Researcher: The target is a DUF3806 domain-containing protein from Hyphomonadaceae, and the design is an 80-residue helical minibinder.

Target sequence: MSQEFRGLTSEERAALESGLSLASRLADAAPPLTAAHVQDLYDTLSSQYPEYGEGIIAAGLAFGELLAQKVPLEWVRVKDEFGEETVLAIPDLKIFCSPVSMIQKRVRESARVSITDLCNAMASELQRMADSGEYDSRP

Starting binder: MEYDEEKVEELAERGEYFELALELRKYARAAVEETGDLSAAKAFGALGLQYIRILQEEKGPTEESKKLGDAVHSAIQRYM

Backbone model:
């Protein structure tokens, strides 16, 4: 019923790095990827390859890296009643978002998305939650 | 699982906010598991959280209402 947080295992860290590497290869760009790189990747995947699950996950991880540049976030594993997933969390607080699920959702909906606007909106919301004082500490 | 609007309206009218949030959590899980409608899951979670906050303002937080609040909030956090 509640949220459980933990650090990534070595295998999970390797999968994260492999996904980020795939995003760089698909974007044909060296890391760190820019918002423009992620925008082009999202547009291509959502319009031409919406069933390419591995690529969409990679785009989500790359989007997460953009977000982490704006807000202090760490990659962690969360387990809750919706399952277990690698997400970005604010250090020491029970505040997180899933950049992979966010991108998967928007691809599934065929949404027209500005990656810059989404990143800015999410960074603002995460900061608002952190500043609210309403969220419990986590170990 | 089908959204039962009449049940939701009845619970809200009676001020049964804990039971209402439990029902909305079920709809959020069904949206993910049965239909893959992640926007619906987020929406059900958001509504459940609103009712939990009302409950907590009226009667104070309890361990159970805090756990249910976290559960419905997870849908928001995952599917923003």
């Amino acid at each position: 019923m509640s949220q459980e947080f933990r650090g990534l295992t070595s295998e999970e860290r390797a999968a994260l790095e492999s996904g980020l590497s795939l995003a760089s290869r698909l974007a044909d760009a060296a890391p760190p990827l820019t918002a423009a790189h992620v925008q082009d990747l999202y547009d291509t995947l959502s319009s031409q390859y919406p069933e390419y699950g591995e690529g969409i996950i990679a785009a989500g991880l790359a989007f997460g890296e953009l977000l982490a540049q704006k807000v202090p976030l760490e990659w962690v594993r969360v387990k809750d009643e919706f399952g277990e997933e690698t997400v970005l969390a604010i250090p020491d607080l029970k505040i997180f978002c899933s950049p992979v699920s966010m991108i998967q959702k928007r691809v599934r909906e065929s949404a027209r998305v500005s990656i810059t606007d989404l990143c800015n909106a999410m960074a603002s919301e995460l900061q608002r939650m952190a500043d609210s004082g309403e969220y419990d500490s986590r170990p | 699982m089908e959204y039962d609007e009449e049940k939701v309206e009845e619970l809200a009218e009676r001020g049964e906010y804990f039971e209402l949030a439990l029902e909305l959590r079920k709809y959020a899980r069904a949206a993910v598991e049965e239909t893959g409608d992640l926007s619906a899951a987020k929406a059900f979670g958001a509504l459940g959280l609103q009712y939990i906050r009302i409950l907590q303002e009226e009667k104070g937080p309890t361990e159970e209402s805090k756990k249910l609040g976290d559960a419905v909030h997870s849908a928001i956090q995952r599917y923003m």

What is the site like?

Modeller: The target offers aromatic rings at Phe82, Phe96 and Tyr135, acidic groups at Asp80, Glu81, Glu85 and Glu134, and a helix bearing Lys105, Arg106, Arg108 and Glu109. All structures and binding outcomes here are computed, not measured.

Researcher: In binder helix 2, Arg25 lies against target Glu81 and forms a salt bridge with it. Does Arg25→Ile weaken or strengthen the grip?

Modeller: It weakens the predicted grip greatly, and no reliable binding arrangement emerges. Isoleucine cannot pair with an acid, which may matter in this background. The starting design remains the parent, the best design so far and the one we edit next.

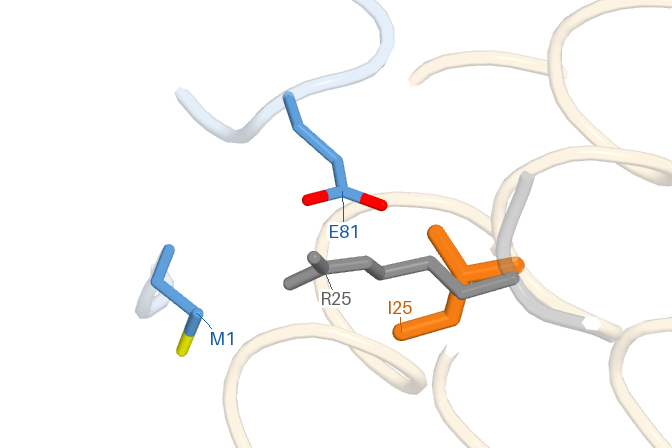
Arg25→Ile overlaid on the parent's pose, with the old side chain gray, the new one orange, and target Met1 and Glu81 blue. Dashes in these pictures mark polar contacts in a single prediction; a bond that most other predictions lack is treated as absent in the text.

Researcher: His73, in binder helix 4, rests on target Tyr135 and hydrogen-bonds to it. If the His73→Leu candidate were built, would it beat the parent?

Modeller: Probably not; it is predicted to fall far short. Its placement is uncertain, so I can't describe new contacts. Leucine gives up both the ring and its polar atoms, but the cause is unclear.

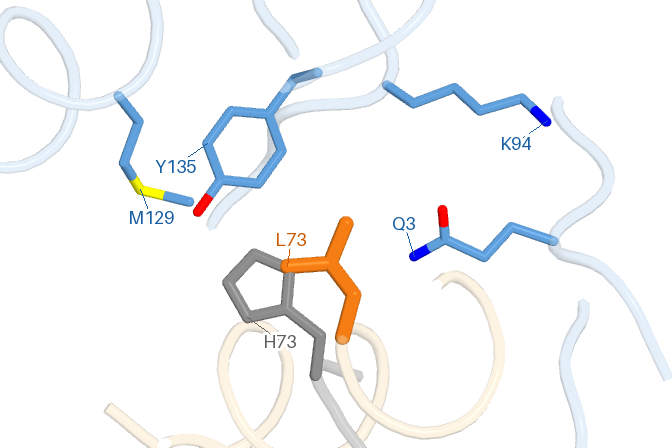
His73→Leu with target Gln3, Lys94, Met129 and Tyr135.

Researcher: Arg53, in binder helix 3, makes a salt bridge to target Glu134. Does Arg53→Pro help or hurt?

Modeller: It hurts badly in the prediction, leaving no dependable complex. Proline removes the charge and tends to break helices, and either could be responsible.

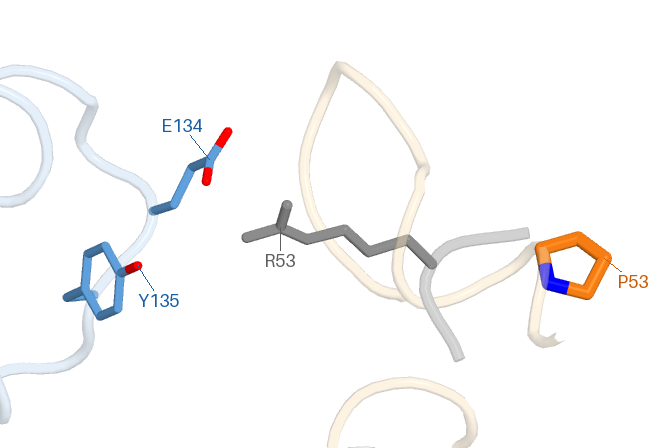
Arg53→Pro overlaid on the parent's pose, with target Glu134 and Tyr135.

Researcher: Binder Ala28 in helix 2 sits against target Phe82, while Lys67 in helix 4 grazes target Met1. Do Ala28→Val and Lys67→Leu together loosen or tighten the hold?

Modeller: They loosen the modelled hold sharply, and the binder's position becomes unclear. Valine might crowd Phe82, but I can't separate the two edits.

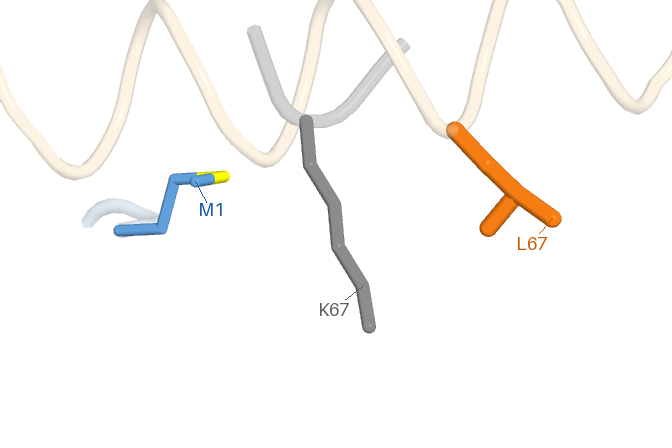
Lys67→Leu overlaid on the parent's pose, with target Met1.

Researcher: Would His73→Met, replacing the binder ring that touches and hydrogen-bonds to target Tyr135, outdo the parent?

Modeller: Probably not; predicted binding is far worse, with no trustworthy fit. A flexible methionine may be a poor substitute for the ring in this setting.

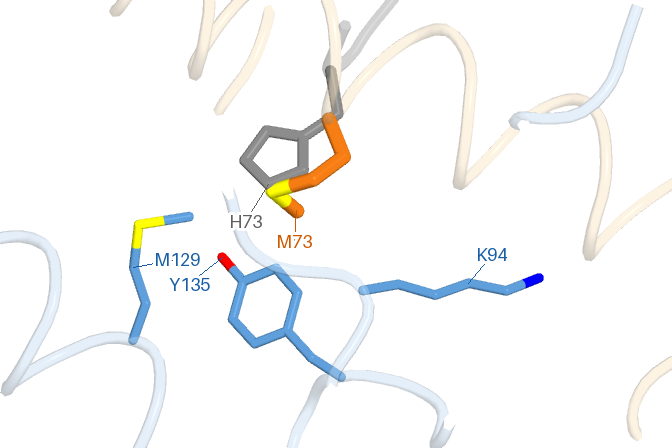
His73→Met with target Lys94, Met129 and Tyr135.

Researcher: Gly69, in binder helix 4, has no consistent contact with the target. Does Gly69→Lys help or hurt?

Modeller: It helps predicted binding, and this candidate becomes the parent. Lys69 just brushes target Glu134. Binder Asp70 gains contact with target Gln3 and a salt bridge to target Lys94, while His73 loses its hydrogen bond to Tyr135. Replacing glycine may steady the helix, and a positive charge plausibly suits the nearby acid.

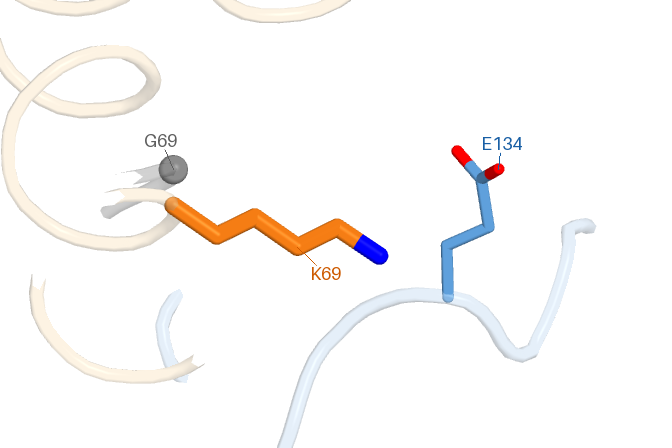
Gly69→Lys with target Glu134.

Researcher: Binder His73 now simply rests against target Tyr135. Does His73→Leu weaken or strengthen this parent's grip?

Modeller: It weakens the predicted grip severely, and the complex is poorly defined. With no hydrogen bond to lose here, that bond alone seems unable to explain the result.

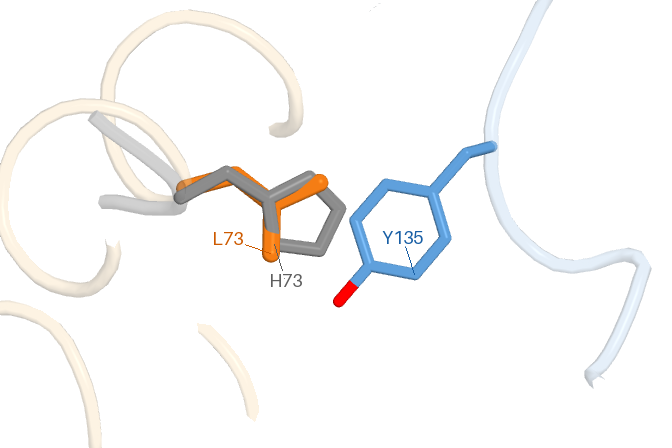
His73→Leu with target Tyr135.

Researcher: Binder Ser39 in helix 3 hydrogen-bonds to target Glu109. Binder Arg78 in helix 4 forms salt bridges with target Asp80 and Glu85, lies against Phe82 and Phe96, and hydrogen-bonds to the Gly83 backbone. Would Ser39→Asp with Arg78→Tyr beat the parent?

Modeller: Probably not; it is expected to trail far behind, and it cannot be placed reliably. Aspartate could repel Glu109, and tyrosine cannot replace arginine's charge pairing. Either or both may be at fault.

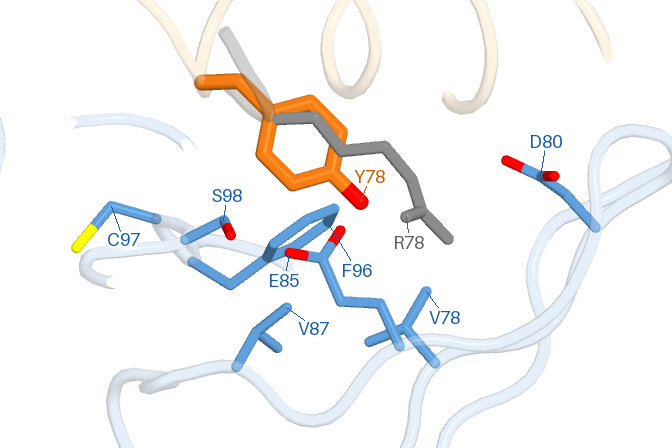
Arg78→Tyr with target Val78, Asp80, Glu85, Val87, Phe96, Cys97 and Ser98.

Researcher: Arg29, in binder helix 2, leans on target Glu81 and Phe82. Does Arg29→Lys help or hurt?

Modeller: It helps, by the prediction, so Lys29 joins Lys69 in the parent. The lysine keeps the positive charge but only skims those two residues, and binder Asp70 loses contact with target Gln3. The contacts don't explain the gain.

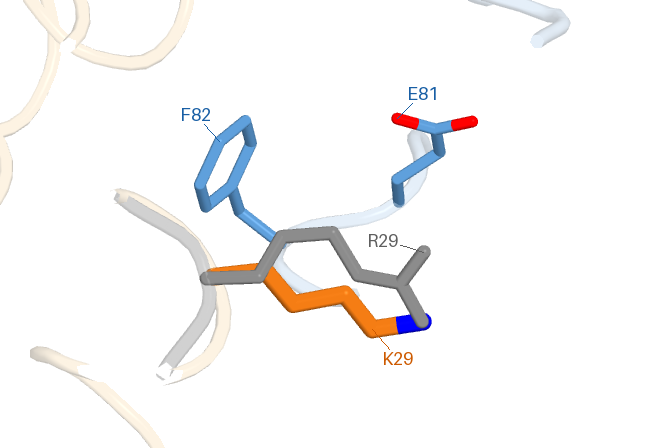
Arg29→Lys with target Glu81 and Phe82.

Researcher: In this parent, binder His73 both touches and hydrogen-bonds to target Tyr135. What does His73→Leu do to the grip?

Modeller: The computed grip is much weaker, with no settled arrangement. As a lone edit, leucine apparently cannot supply what histidine does.

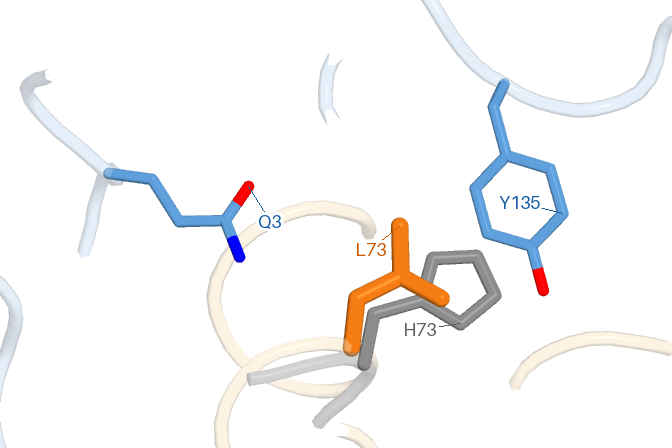
His73→Leu with target Gln3 and Tyr135.

Researcher: In binder helix 4, Lys67 grazes target Met1, and Ser74 hydrogen-bonds to target Asp80 while touching Phe82. Would a candidate with Lys67→Met and Ser74→Asn bind better?

Modeller: Probably not; the prediction is far worse and gives no credible placement. Asparagine may be too large for serine's niche, though neither edit is seen alone.

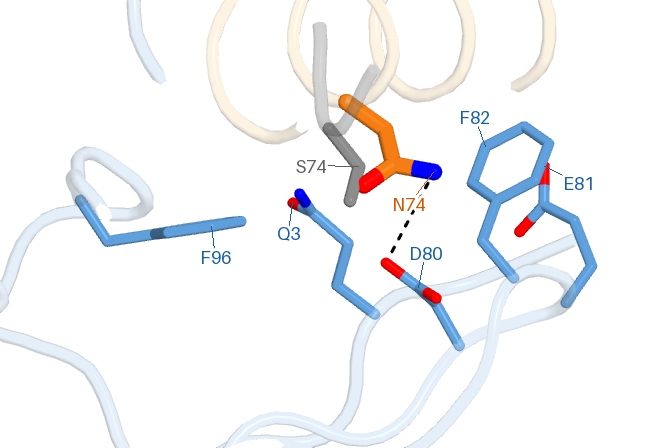
Ser74→Asn with target Gln3, Asp80, Glu81, Phe82 and Phe96.

Researcher: Leu20, in binder helix 2, makes no lasting target contact. Does Leu20→Ala help or hurt?

Modeller: It hurts predicted binding greatly. Ala20 has no lasting contact either. Binder Lys29 settles against target Phe82, Lys69 hydrogen-bonds to the target's Glu134 backbone, and Asp70 regains target Gln3. Those gains don't explain the drop; perhaps leucine supports the binder's own fold.

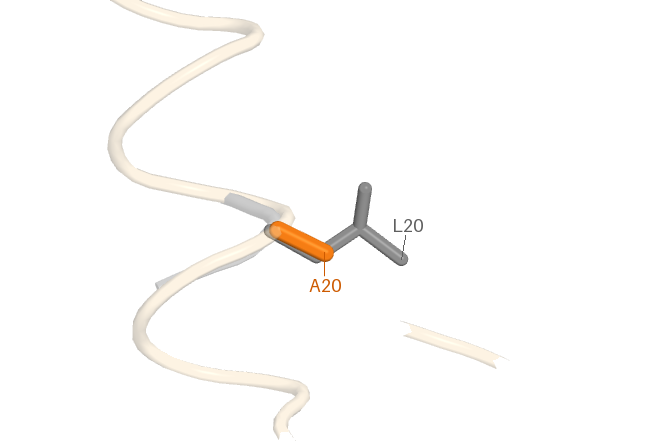
Leu20→Ala with the parent overlaid on the candidate's pose and no target residue near enough to draw.

Researcher: Binder Arg25 currently touches target Met1 and Glu81, with a salt bridge to the latter, and His73 has its contact and hydrogen bond with target Tyr135. Do Arg25→Ile and His73→Leu together weaken or strengthen the grip?

Modeller: They strengthen the predicted grip, and both enter the parent. Ile25 lies against Met1 and Leu73 against Tyr135, pairings that suit nonpolar side chains. Binder Lys29 also gains firmer contact with target Phe82.

Each edit fared very poorly alone, so context seems to matter. Leu73 fell short on this same parent without Ile25, whereas Ile25 appears alone only in the starting design. The two may cooperate, or Ile25 may benefit from the lysines added since.

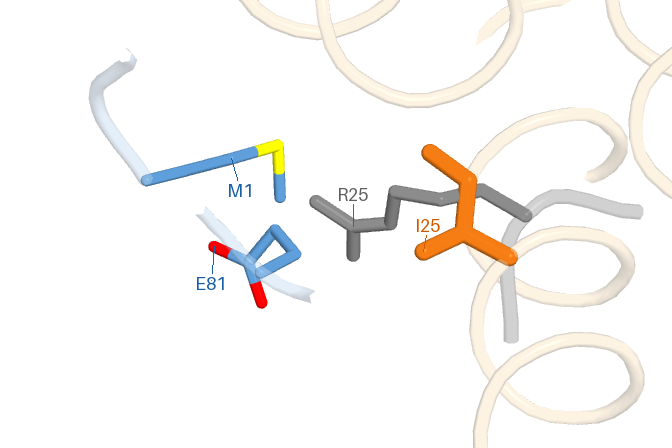
Arg25→Ile with target Met1 and Glu81.

Researcher: Binder Lys42 in helix 3 sits near the like charge of target Lys105, and Lys66 in helix 4 has no regular target partner. Would Lys42→Ile with Lys66→Glu beat the parent?

Modeller: Probably not; it is predicted to fall short. Ile42 hardly reaches Lys105, and Glu66 lies near target Asp136, so one repulsion may replace another. Binder Asp70 is no longer close to Asp136, but binder Met80 loses its backbone hydrogen bond to Lys105 and its contact with target Met129. Neither edit can be singled out.

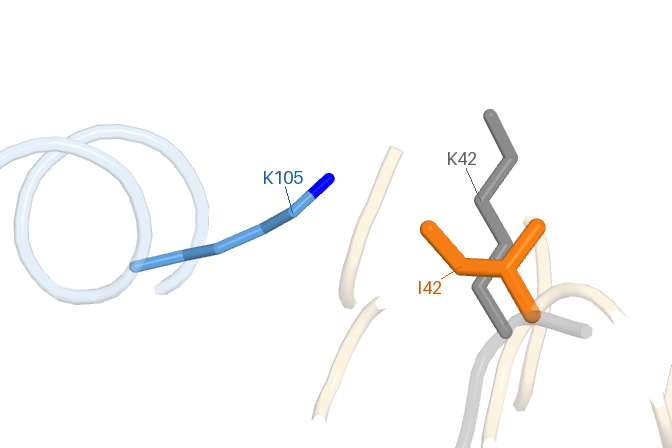
Lys42→Ile with target Lys105.

Researcher: Leu38, in binder helix 3, rests against target Lys105. Does Leu38→Ile help or hurt?

Modeller: It hurts modelled binding. Ile38 still meets Lys105, so the contacts offer no explanation. Isoleucine branches closer to the backbone, which may suit the helix less well.

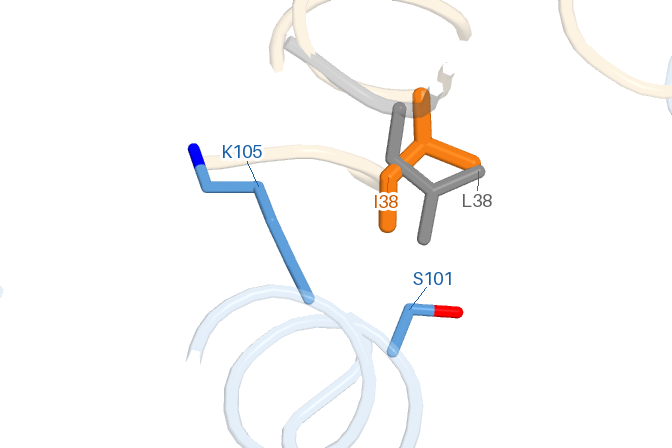
Leu38→Ile with target Ser101 and Lys105.

Researcher: Gln77, in binder helix 4, lies on target Phe96 and hydrogen-bonds to its backbone. Does Gln77→Ile loosen or tighten the hold?

Modeller: It loosens the predicted hold. Ile77 touches target Phe96 and Met129, while binder Tyr79 gains contact with target Phe82 and binder Met80 with target Glu125. The extra packing apparently fails to repay the lost hydrogen bond.

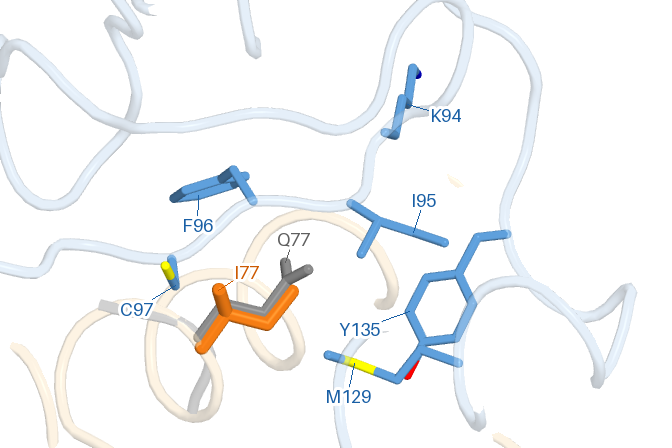
Gln77→Ile with target Lys94, Ile95, Phe96, Cys97, Met129 and Tyr135.

Researcher: Binder Lys67 makes only glancing contact with target Met1. Would Lys67→Arg outperform the parent?

Modeller: Probably not; they are predicted to be about even, so the parent stays. Arg67 brushes target Ser2, and binder Leu68 loses contact with Met1. Exchanging positive side chains at the interface's edge probably matters little.

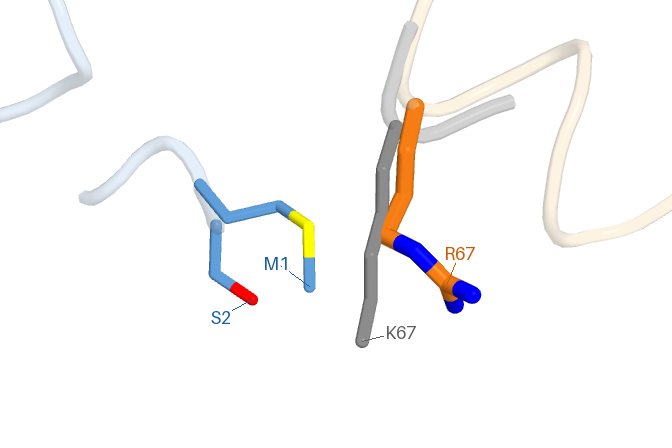
Lys67→Arg with target Met1 and Ser2.

Researcher: Which design comes out best overall?

Modeller: The one carrying Arg25→Ile, Arg29→Lys, Gly69→Lys and His73→Leu. It is predicted to bind far better than the start, with a confidently modelled interface.

Its sequence: MEYDEEKVEELAERGEYFELALELIKYAKAAVEETGDLSAAKAFGALGLQYIRILQEEKGPTEESKKLKDAVLSAIQRYM

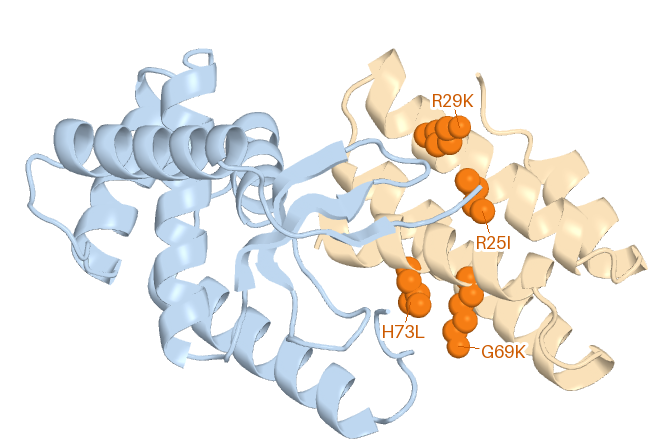
The whole final complex, with the target pale blue, the binder pale orange and side chains that differ from the start as orange spheres.

Researcher: What does this target want from a binder?

Modeller: The predictions favor a helix 4 that combines packing with specific polar bonds. Binder Arg78 pairs with target Asp80 and Glu85 while lying against Phe82 and Phe96. A small Ser74 bonds to target Asp80, Gln77 bonds to the target's Phe96 backbone, and an acidic Asp70 meets target Lys94. At the binder's end, the Tyr79 and Met80 backbones engage target Lys105, although no edit tests those positions.

Elsewhere, the favored design puts positive side chains near target acids, with Lys29 by Glu81, and Arg53 and Lys69 by Glu134. It keeps small Ala28 and Ala75 against target Phe82, Leu38 against target Lys105, and a neutral hydrogen-bonding Ser39 at target Glu109. Nonpolar Ile25 and Leu73, facing target Met1 and Tyr135, are favored together in the background carrying Lys29 and Lys69.

The predictions argue against proline at binder position 53, alanine at 20, isoleucine at 38 or 77, and leucine or methionine at 73 as a lone edit. Larger residues at 28 or 74, acids at 39 or 66, and loss of Arg78 also look unfavorable, though that evidence comes only from paired edits.